# Editing an antibody Fv against a Thermus RHS repeat protein

A phenylalanine on a target loop, just after an aspartate and a proline, was the most distinctive residue of this site. The target was an RHS repeat-associated core domain protein from Thermus, possibly just one domain of it, and the binder was an antibody Fv. Nothing here was measured: structures and binding effects alike were computed predictions.

Target sequence: MMKLKYNPYHMRYEPAEEDWELKYNPATGEYQYAPPGAELTYNPFVGRATFIPTAKYNPYTGQYEAVPEDWELDYDPFSGLHRYGPKG

Starting Fv: VH: QVQLVESGGGVVQPGRSLRLSCAASGFTLSSYFMHWVRQAPGKGLEWVAVMGYDGSRIDYVDSVKGRFTISRDNSKNTLYLQMNRLRAEDTAVYYCARNYYTDSYDWYGNYYYPMDVWGQGTTVTVSS VL: DIQMTQSPSSLSASVGDRVTITCRASQGIRRRLGWYQQKPGKAPKRLIYAASNLDSGVPSRFSGSGSGTEFTLTISSVQPEDFVTYYCLQYRKLPFTFGGGTKVEIK

Here is the predicted structure of the unmutated complex.
Amino acid sequence: MMKLKYNPYHMRYEPAEEDWELKYNPATGEYQYAPPGAELTYNPFVGRATFIPTAKYNPYTGQYEAVPEDWELDYDPFSGLHRYGPKG
Amino acid sequence: QVQLVESGGGVVQPGRSLRLSCAASGFTLSSYFMHWVRQAPGKGLEWVAVMGYDGSRIDYVDSVKGRFTISRDNSKNTLYLQMNRLRAEDTAVYYCARNYYTDSYDWYGNYYYPMDVWGQGTTVTVSS
Amino acid sequence: DIQMTQSPSSLSASVGDRVTITCRASQGIRRRLGWYQQKPGKAPKRLIYAASNLDSGVPSRFSGSGSGTEFTLTISSVQPEDFVTYYCLQYRKLPFTFGGGTKVEIK
């Protein structure tokens, strides 16, 4: 279950599973929550290294999003776009 | 620790103006979407306005559009509601509240929940 | 705009009763539904987000269910401090809208 966990490097809460840990991504220069044991791996659908090895197509934007397979597409009232987010 | 405190309420005549303030402590206002919600005496809750953490994504309930302006001063960690041309039906307790919002294509996706931290409210009475 | 119809507007219960409060949305909101508790003279407090997720520190007697257009808040065994007012909130589309509220009163 996705929860909000504090990221001290961004000074904000970010979505993560309970067992996800902060990991450094040298491709972005950022610390981000990632699954335990995740390795930075090239993700061909988004064209960069990610800790999330899966991607889902967003038919509203015509682009892939590097998100877990069980995430769902829904309307975002703040952006006016349909975007993938965690269940629940 | 995390706290919102509203101020600036009072008794005013119809047609007058008031500015409400909402001071944040224990967190950085610029990291959250901020809302105003009001409650008329003996009535339910009514959402009034929202502003995004970058000062964009502003919206209002129809009954206040053109009269109310939401704004923020991140250097003072304070949210404002400028209320012009006040009417009797604007009489209410006004709450500020925050929600977390993130939208990133590459590693977080789209994630938000409804208002979690609310202030104690400030009372606006519009009366002849 | 999405209208939220909350029922009942009030109810009477005894300590230990099971209480159920319902909200119906005028269009589908998926699981973008929150439940709030408000004690007299106080700001609302979030109990439940995403229809069924209980906030930290909220007693386990509170539960939420539903998706789409129909949602329930259940108190499995109402306690003396629960005799207050409850509101649902849809947060799928702006303007966000609350249900009309349910006052839970001691019998």

Numbering is sequential along each chain and follows no antibody scheme. In the starting model, that phenylalanine, target Phe78, lay among side chains from both antibody chains. The long CDR-H3 reached across the target's strands, while light-chain arginines met target Asp74. Each design was built on the running best and compared with it.

## 1. Heavy-chain p.Asp103Leu/p.Gly109Ile

With these CDR-H3 edits, the binder appeared in the model to bind less tightly, so the starting Fv remained the running best. Heavy-chain Asp103 had formed a salt bridge with target Arg83, although it also sat near the like-charged target Asp76. Heavy-chain Gly109 had only grazed target Trp71 and Tyr84.

The variant could not be placed reliably. Leucine cannot form that salt bridge, and a branched isoleucine may have restricted a loop that needed glycine's flexibility.

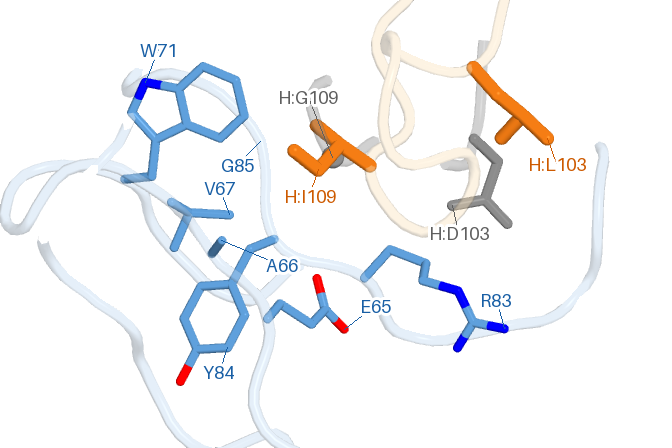
Heavy-chain p.Asp103Leu/p.Gly109Ile near target Trp71, Arg83 and Tyr84, with old side chains gray, new ones orange and target residues blue. Only one of the repeated predictions is pictured each time, with dashes for its possible hydrogen bonds; the description keeps to bonds found in a majority of the models.

## 2. Heavy-chain p.Tyr100His/p.Tyr101Thr

This pair of CDR-H3 edits tended to worsen predicted binding and was dropped. Heavy-chain Tyr100 had rested against target Leu4. Heavy-chain Tyr101 had hydrogen-bonded to target Asp76 while lying against Phe78.

No dependable pose emerged. Tyrosine offers a broad ring and a hydroxyl at long reach, so the smaller replacements probably left gaps, though their effects could not be separated.

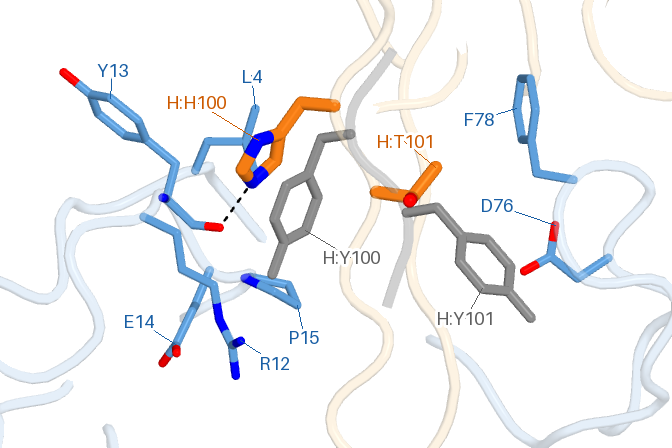
Heavy-chain p.Tyr100His/p.Tyr101Thr with target Leu4, Pro15, Asp76 and Phe78.

## 3. Heavy-chain p.Asn110Phe/p.Tyr111Phe

After these CDR-H3 edits, predicted affinity increased, and the design became the running best. Heavy-chain Asn110 had hydrogen-bonded to target Asp76 and touched Arg83. Phenylalanine gave up that side-chain bond but spread across target Asp74, Tyr75, Asp76, Arg83, Tyr84 and Gly85, keeping the backbone-to-backbone hydrogen bond with Tyr84.

Heavy-chain Phe111 touched target Leu4, Pro15 and Pro86, just as tyrosine had. Heavy-chain Trp107 also gained contacts with target Trp20, Tyr33 and Ile52. The wider coverage by Phe110 was a plausible explanation, since even charged residues offer backbone and carbon atoms for a ring to lie on, but that edit was not tested alone.

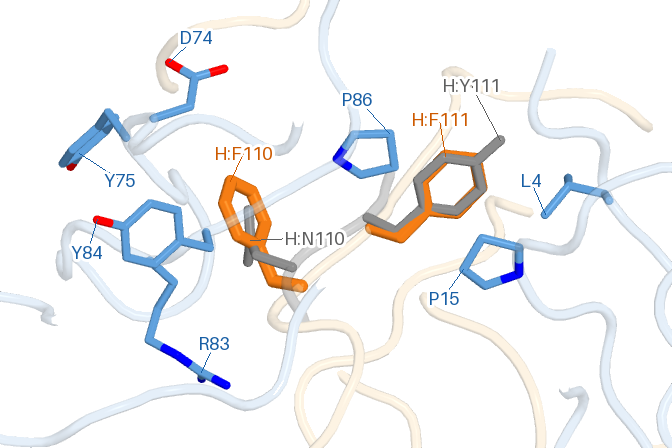
Heavy-chain p.Asn110Phe/p.Tyr111Phe with target Leu4, Pro15, Asp74, Tyr75, Arg83, Tyr84 and Pro86.

## 4. Heavy-chain p.Trp107Tyr/p.Phe111Tyr

The model said these edits left the interface about as strong as before, and the running best stood. Heavy-chain Trp107 had touched target Trp20, Gln32, Tyr33, Ile52 and Ala66, whereas tyrosine kept only Gln32. Heavy-chain Tyr111 retained target Pro15 and Pro86 and traded Leu4 for Met2.

Heavy-chain Phe110 lost touch with target Tyr84 and Gly85, while heavy-chain Val50 picked up Phe78. Unless the changes offset each other, the tryptophan's extra contacts were worth little and position 111 accepted either ring.

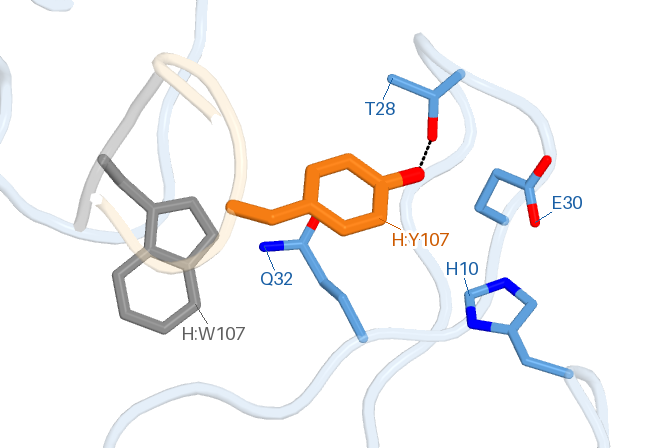
Heavy-chain p.Trp107Tyr near target Thr28, Glu30 and Gln32, with the old binder laid onto the new pose.

## 5. Heavy-chain p.Phe110Arg and light-chain p.Arg92Phe

Here's what these edits did: they lowered predicted affinity sharply, and neither was kept. Heavy-chain Phe110 had covered the target patch from Asp74 to Gly85, and light-chain Arg92 in CDR-L3 had formed a salt bridge with target Asp74.

The variant had no trustworthy pose. Arginine at heavy-chain 110 might have suited the nearby aspartates, but it would also have approached target Arg83. Losing both a well-seated ring and a charge pair probably outweighed any benefit.

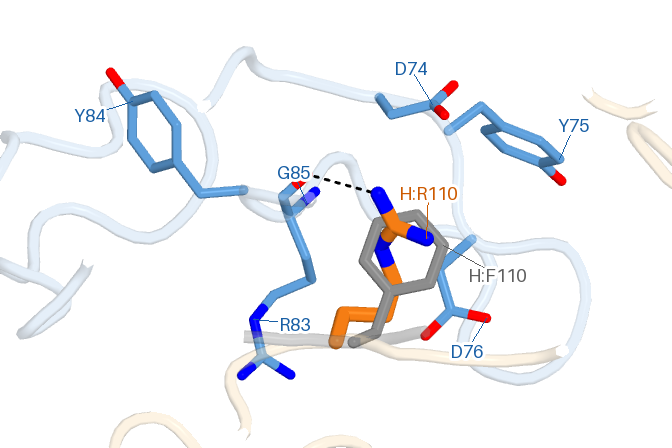
Heavy-chain p.Phe110Arg with target Asp74, Tyr75, Asp76, Arg83, Tyr84 and Gly85.

## 6. Heavy-chain p.Asn99Arg and light-chain p.Arg31Tyr

With these edits, the binder was predicted to bind far less tightly, and they were discarded. Heavy-chain Asn99, at the base of CDR-H3, had just brushed target Phe78. Light-chain Arg31 in CDR-L1 had touched target Gly88.

The model could not settle on a placement, and such modest contacts did not explain so large a drop. One possibility was that a long, charged arginine crowded the space around target Phe78.

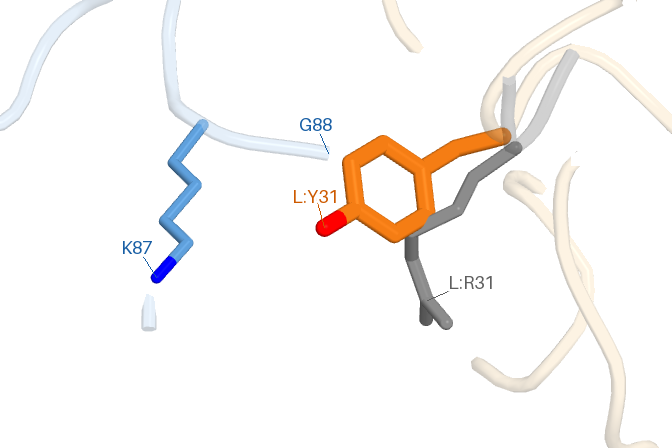
Light-chain p.Arg31Tyr beside target Lys87 and Gly88, with the variant laid onto the earlier design's pose.

## 7. Heavy-chain p.His35Asp/p.Tyr101Lys

This combination tended to worsen computed binding and was not carried forward. Heavy-chain His35 in CDR-H1 had touched target Phe78, but aspartate made no lasting target contact. Heavy-chain Lys101 replaced tyrosine's hydrogen bond to target Asp76 with a salt bridge and still reached Phe78.

Heavy-chain Val50 gained contact with target Phe78, but heavy-chain Tyr100 lost target Arg12, and heavy-chain Phe110 lost target Tyr84 and Gly85. The new salt bridge apparently could not pay for exchanging two rings for charges around a hydrophobic residue.

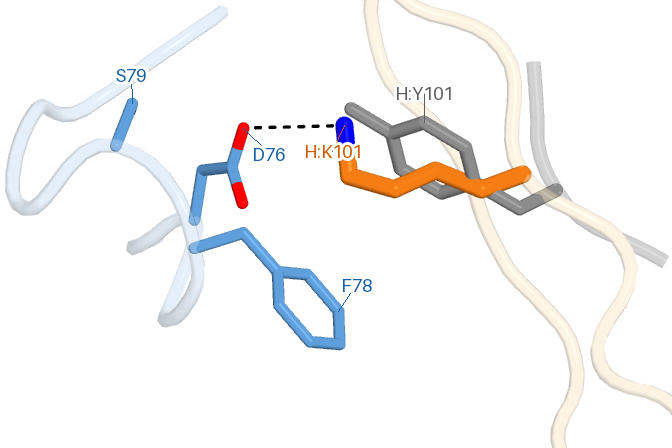
Heavy-chain p.Tyr101Lys with target Asp76, Phe78 and Ser79.

## 8. Heavy-chain p.Phe33Arg/p.Phe110Glu

Under these edits, predicted affinity fell steeply, leaving the running best unchanged. Heavy-chain Phe33 in CDR-H1 had rested on target Phe78, and heavy-chain Phe110 had lain across target Asp74 and Asp76 among others.

No reliable pose was found. Glutamate would probably have been repelled by those aspartates, and arginine may have been a poorer partner for target Phe78. Either could have caused the loss.

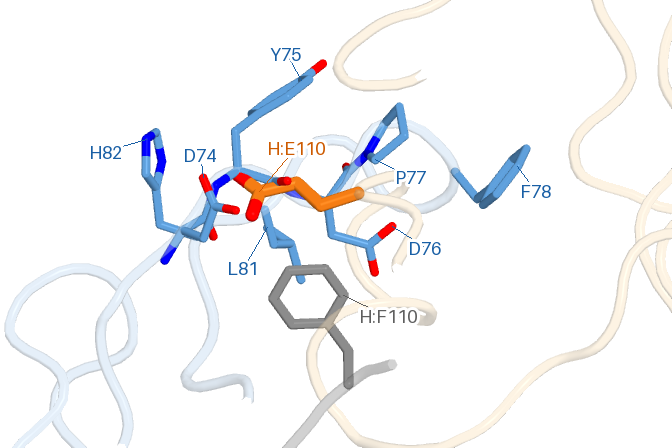
Heavy-chain p.Phe110Glu near target Asp74, Tyr75, Asp76 and Phe78, with the variant laid onto the earlier design's pose.

## 9. Heavy-chain p.His35Trp/p.Tyr100Arg

The model said these edits greatly weakened the interface, so both were dropped. Heavy-chain His35 had bordered target Phe78, while heavy-chain Tyr100 in the running best lay along target Arg12, Glu14 and Pro15.

The variant's placement was uncertain. Tryptophan may have been too bulky for position 35. Arginine at 100 could have paired with target Glu14, but would also have faced the like charge of target Arg12.

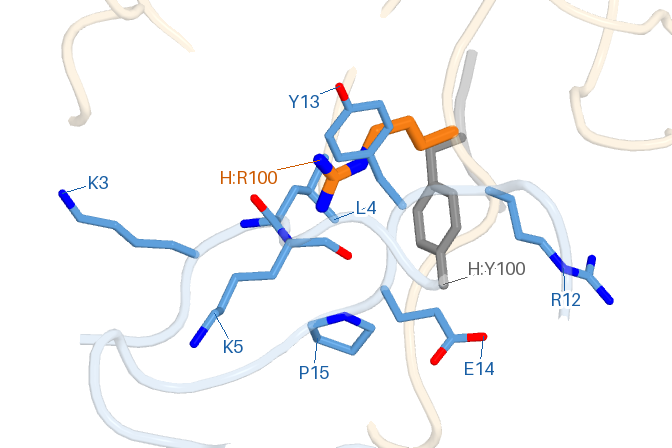
Heavy-chain p.Tyr100Arg near target Arg12, Glu14 and Pro15, with the variant laid onto the earlier design's pose.

## 10. Heavy-chain p.Tyr108His and light-chain p.Tyr91Phe

Here's what this pair did: it raised predicted affinity and gave a new running best. Heavy-chain Tyr108 had leaned on target Trp71. Histidine instead touched target Glu65 and made a backbone hydrogen bond to Arg83. Light-chain residue 91 only skimmed target Pro77, before and after.

The gain came even though heavy-chain Asp106 lost its salt bridge with target Arg48 and heavy-chain Trp107 lost target Trp20 and Tyr33. A smaller residue at 108 may have let CDR-H3 settle against target Arg83, although the light-chain edit could also have contributed.

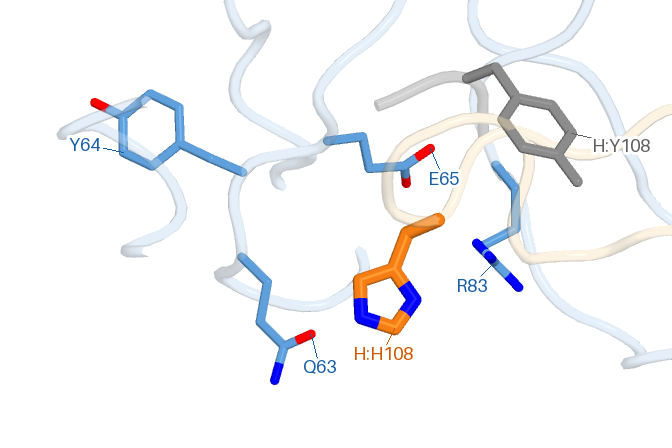
Heavy-chain p.Tyr108His near target Tyr64, Glu65 and Arg83, with the old binder laid onto the new pose.

## 11. Heavy-chain p.Tyr101Met/p.Phe110Tyr

With these edits, the binder appeared in the model to bind much less tightly, and the running best stayed. Heavy-chain Met101 held no stable target contact, losing tyrosine's hydrogen bond to target Asp76 and its contact with Phe78.

Heavy-chain Tyr110 hydrogen-bonded to target Asp76 and kept both the Arg83 contact and the backbone bond to Tyr84, but no longer covered Asp74, Tyr75 or Gly85. It resembled the original asparagine, suggesting that a polar group here favored target Asp76 over broad coverage. Heavy-chain Tyr100 gained a hydrogen bond to the backbone of target Glu14, which evidently did not compensate.

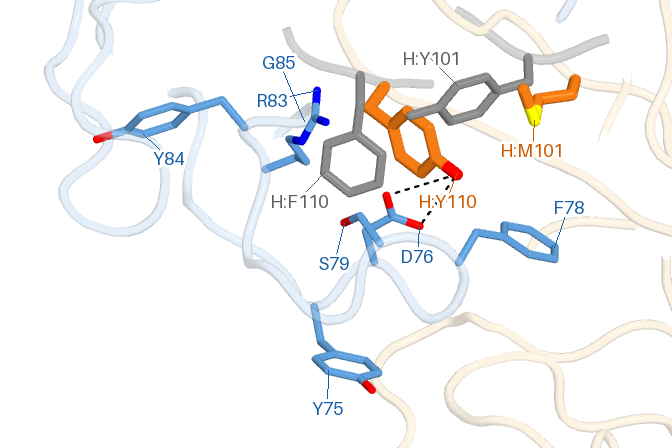
Heavy-chain p.Tyr101Met/p.Phe110Tyr with target Asp76, Phe78, Arg83 and Tyr84.

## 12. Heavy-chain p.Gly26Arg/p.Asp103Phe

These edits tended to worsen predicted binding severely and were set aside. Heavy-chain Gly26 in CDR-H1 had been marginally near target Met11, and arginine found no regular partner. Heavy-chain Asp103, by then linked to target Arg83 through a backbone hydrogen bond, became a phenylalanine lying against target Arg12.

The pose shifted, bringing new contacts with target Phe78 and Tyr13 but pulling heavy-chain Phe110 off target Gly85. Together with design 1, this hinted that a hydrophobic residue at 103 disturbed the loop, though both designs also replaced a glycine.

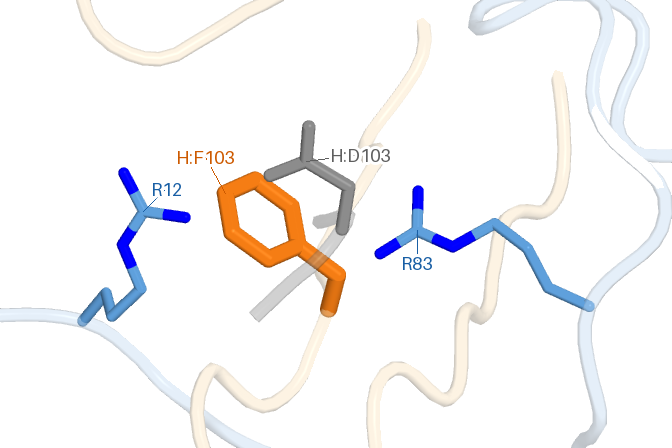
Heavy-chain p.Asp103Phe with target Arg12 and Arg83, with the old binder laid onto the new pose.

## 13. Heavy-chain p.His108Asn and light-chain p.Ala50Gly

After these edits, expected affinity went up, and the design became the running best. Heavy-chain Asn108 kept histidine's contact with target Glu65 and the backbone hydrogen bond to Arg83. Light-chain residue 50 in CDR-L2 had no persistent target contact as either alanine or glycine.

The differences appeared elsewhere. Heavy-chain Tyr105 gained a hydrogen bond to target Glu14 and contact with Gln32, and heavy-chain Tyr113 hydrogen-bonded to the backbone of target Met2. Trimming the two side chains may have let their neighbors seat better.

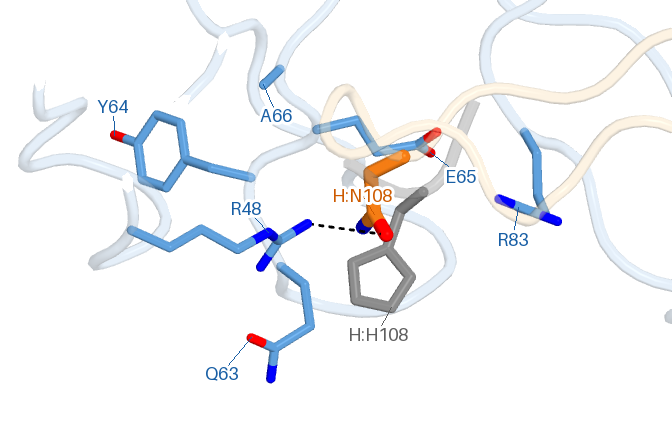
Heavy-chain p.His108Asn with target Arg48, Tyr64, Glu65 and Arg83.

## 14. Light-chain p.Arg31Tyr/p.Arg32Tyr

The model said these CDR-L1 edits weakened the interface, and they were not kept. Light-chain Tyr31 touched target Gly88 as arginine had. Light-chain Arg32 had made a salt bridge with target Asp74 and a hydrogen bond to the backbone of Tyr75, whereas tyrosine only touched and hydrogen-bonded to Asp74.

New hydrogen bonds from light-chain Asn53 and Ser56 to target Lys3 and Tyr13, respectively, were not enough. The likeliest reading was that target Asp74 preferred a positive partner to a neutral donor.

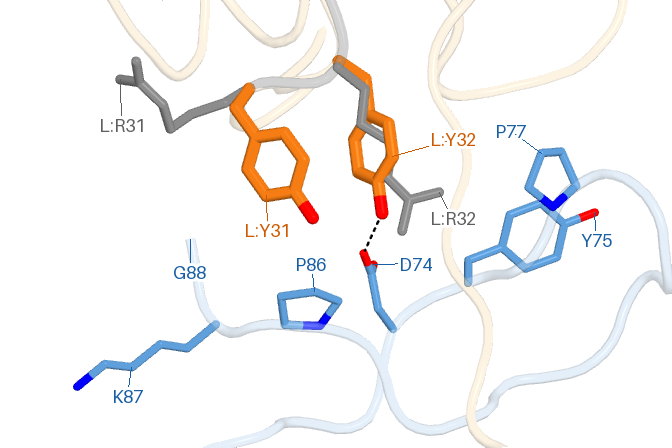
Light-chain p.Arg31Tyr/p.Arg32Tyr with target Asp74, Tyr75 and Gly88.

## 15. Light-chain p.Phe91Tyr/p.Lys93Gly

Here's what these CDR-L3 edits did: they cut predicted affinity heavily and were discarded. Light-chain Lys93 had lain against target Tyr75, but glycine only grazed target Pro77. Light-chain Phe91 had made no consistent contact, and the restored tyrosine also just skimmed target Pro77.

Heavy-chain Tyr100 gained contacts with target Leu4 and Tyr13. However, the hydrogen bonds from heavy-chain Tyr105 to target Glu14 and from light-chain Arg32 to target Tyr75 disappeared, as did heavy-chain Phe110's contact with target Gly85. Glycine may have both uncovered Tyr75 and loosened CDR-L3, though the edit at 91 could have shared the blame.

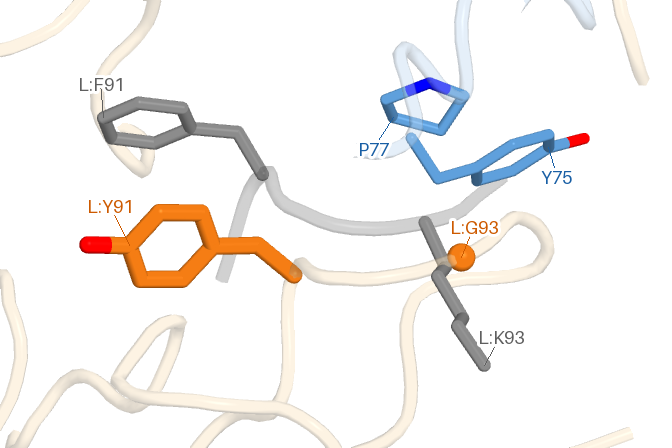
Light-chain p.Phe91Tyr/p.Lys93Gly with target Tyr75 and Pro77.

## What the predictions favored

Design 13 was the best overall. It carried heavy-chain p.Tyr108Asn/p.Asn110Phe/p.Tyr111Phe and light-chain p.Ala50Gly/p.Tyr91Phe. It was predicted to bind far better than the starting Fv, with moderate confidence in the modelled interface.

Its sequence: VH: QVQLVESGGGVVQPGRSLRLSCAASGFTLSSYFMHWVRQAPGKGLEWVAVMGYDGSRIDYVDSVKGRFTISRDNSKNTLYLQMNRLRAEDTAVYYCARNYYTDSYDWNGFFYYPMDVWGQGTTVTVSS VL: DIQMTQSPSSLSASVGDRVTITCRASQGIRRRLGWYQQKPGKAPKRLIYGASNLDSGVPSRFSGSGSGTEFTLTISSVQPEDFVTYYCLQFRKLPFTFGGGTKVEIK

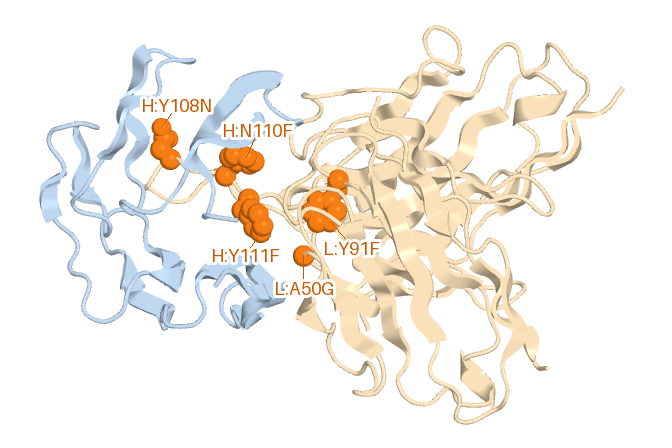
The whole final complex, with the target pale blue, the binder pale orange and side chains that differ from the start as orange spheres.

Because edits always came in pairs, these preferences were inferences. The predictions favored enclosing target Pro77 and Phe78 mainly with aromatic and hydrophobic side chains: heavy-chain Phe33, His35, Val50, Tyr101 and Tyr112, with light-chain Leu94 and Phe96. Heavy-chain Tyr101 also supplied a hydroxyl for target Asp76, and every design that replaced it fared worse.

In CDR-H3, they favored phenylalanine at heavy-chain 110, covering the patch between target Asp74 and Gly85 while its backbone paired with Tyr84. They also favored a small polar residue at heavy-chain 108 and tyrosine at 100, along target Arg12, Glu14 and Pro15. Heavy-chain 107 and 111 seemed to tolerate other aromatics. On the light chain, Arg30, Arg32 and Arg92 supplied positive charge for target Asp74, while Lys93 covered target Tyr75.

The predictions argued against new charges or excess bulk around target Phe78, charged or hydroxyl-bearing replacements for heavy-chain Phe110, hydrophobic residues at heavy-chain 103, and stripping the light chain's basic side chains from around target Asp74 and Tyr75.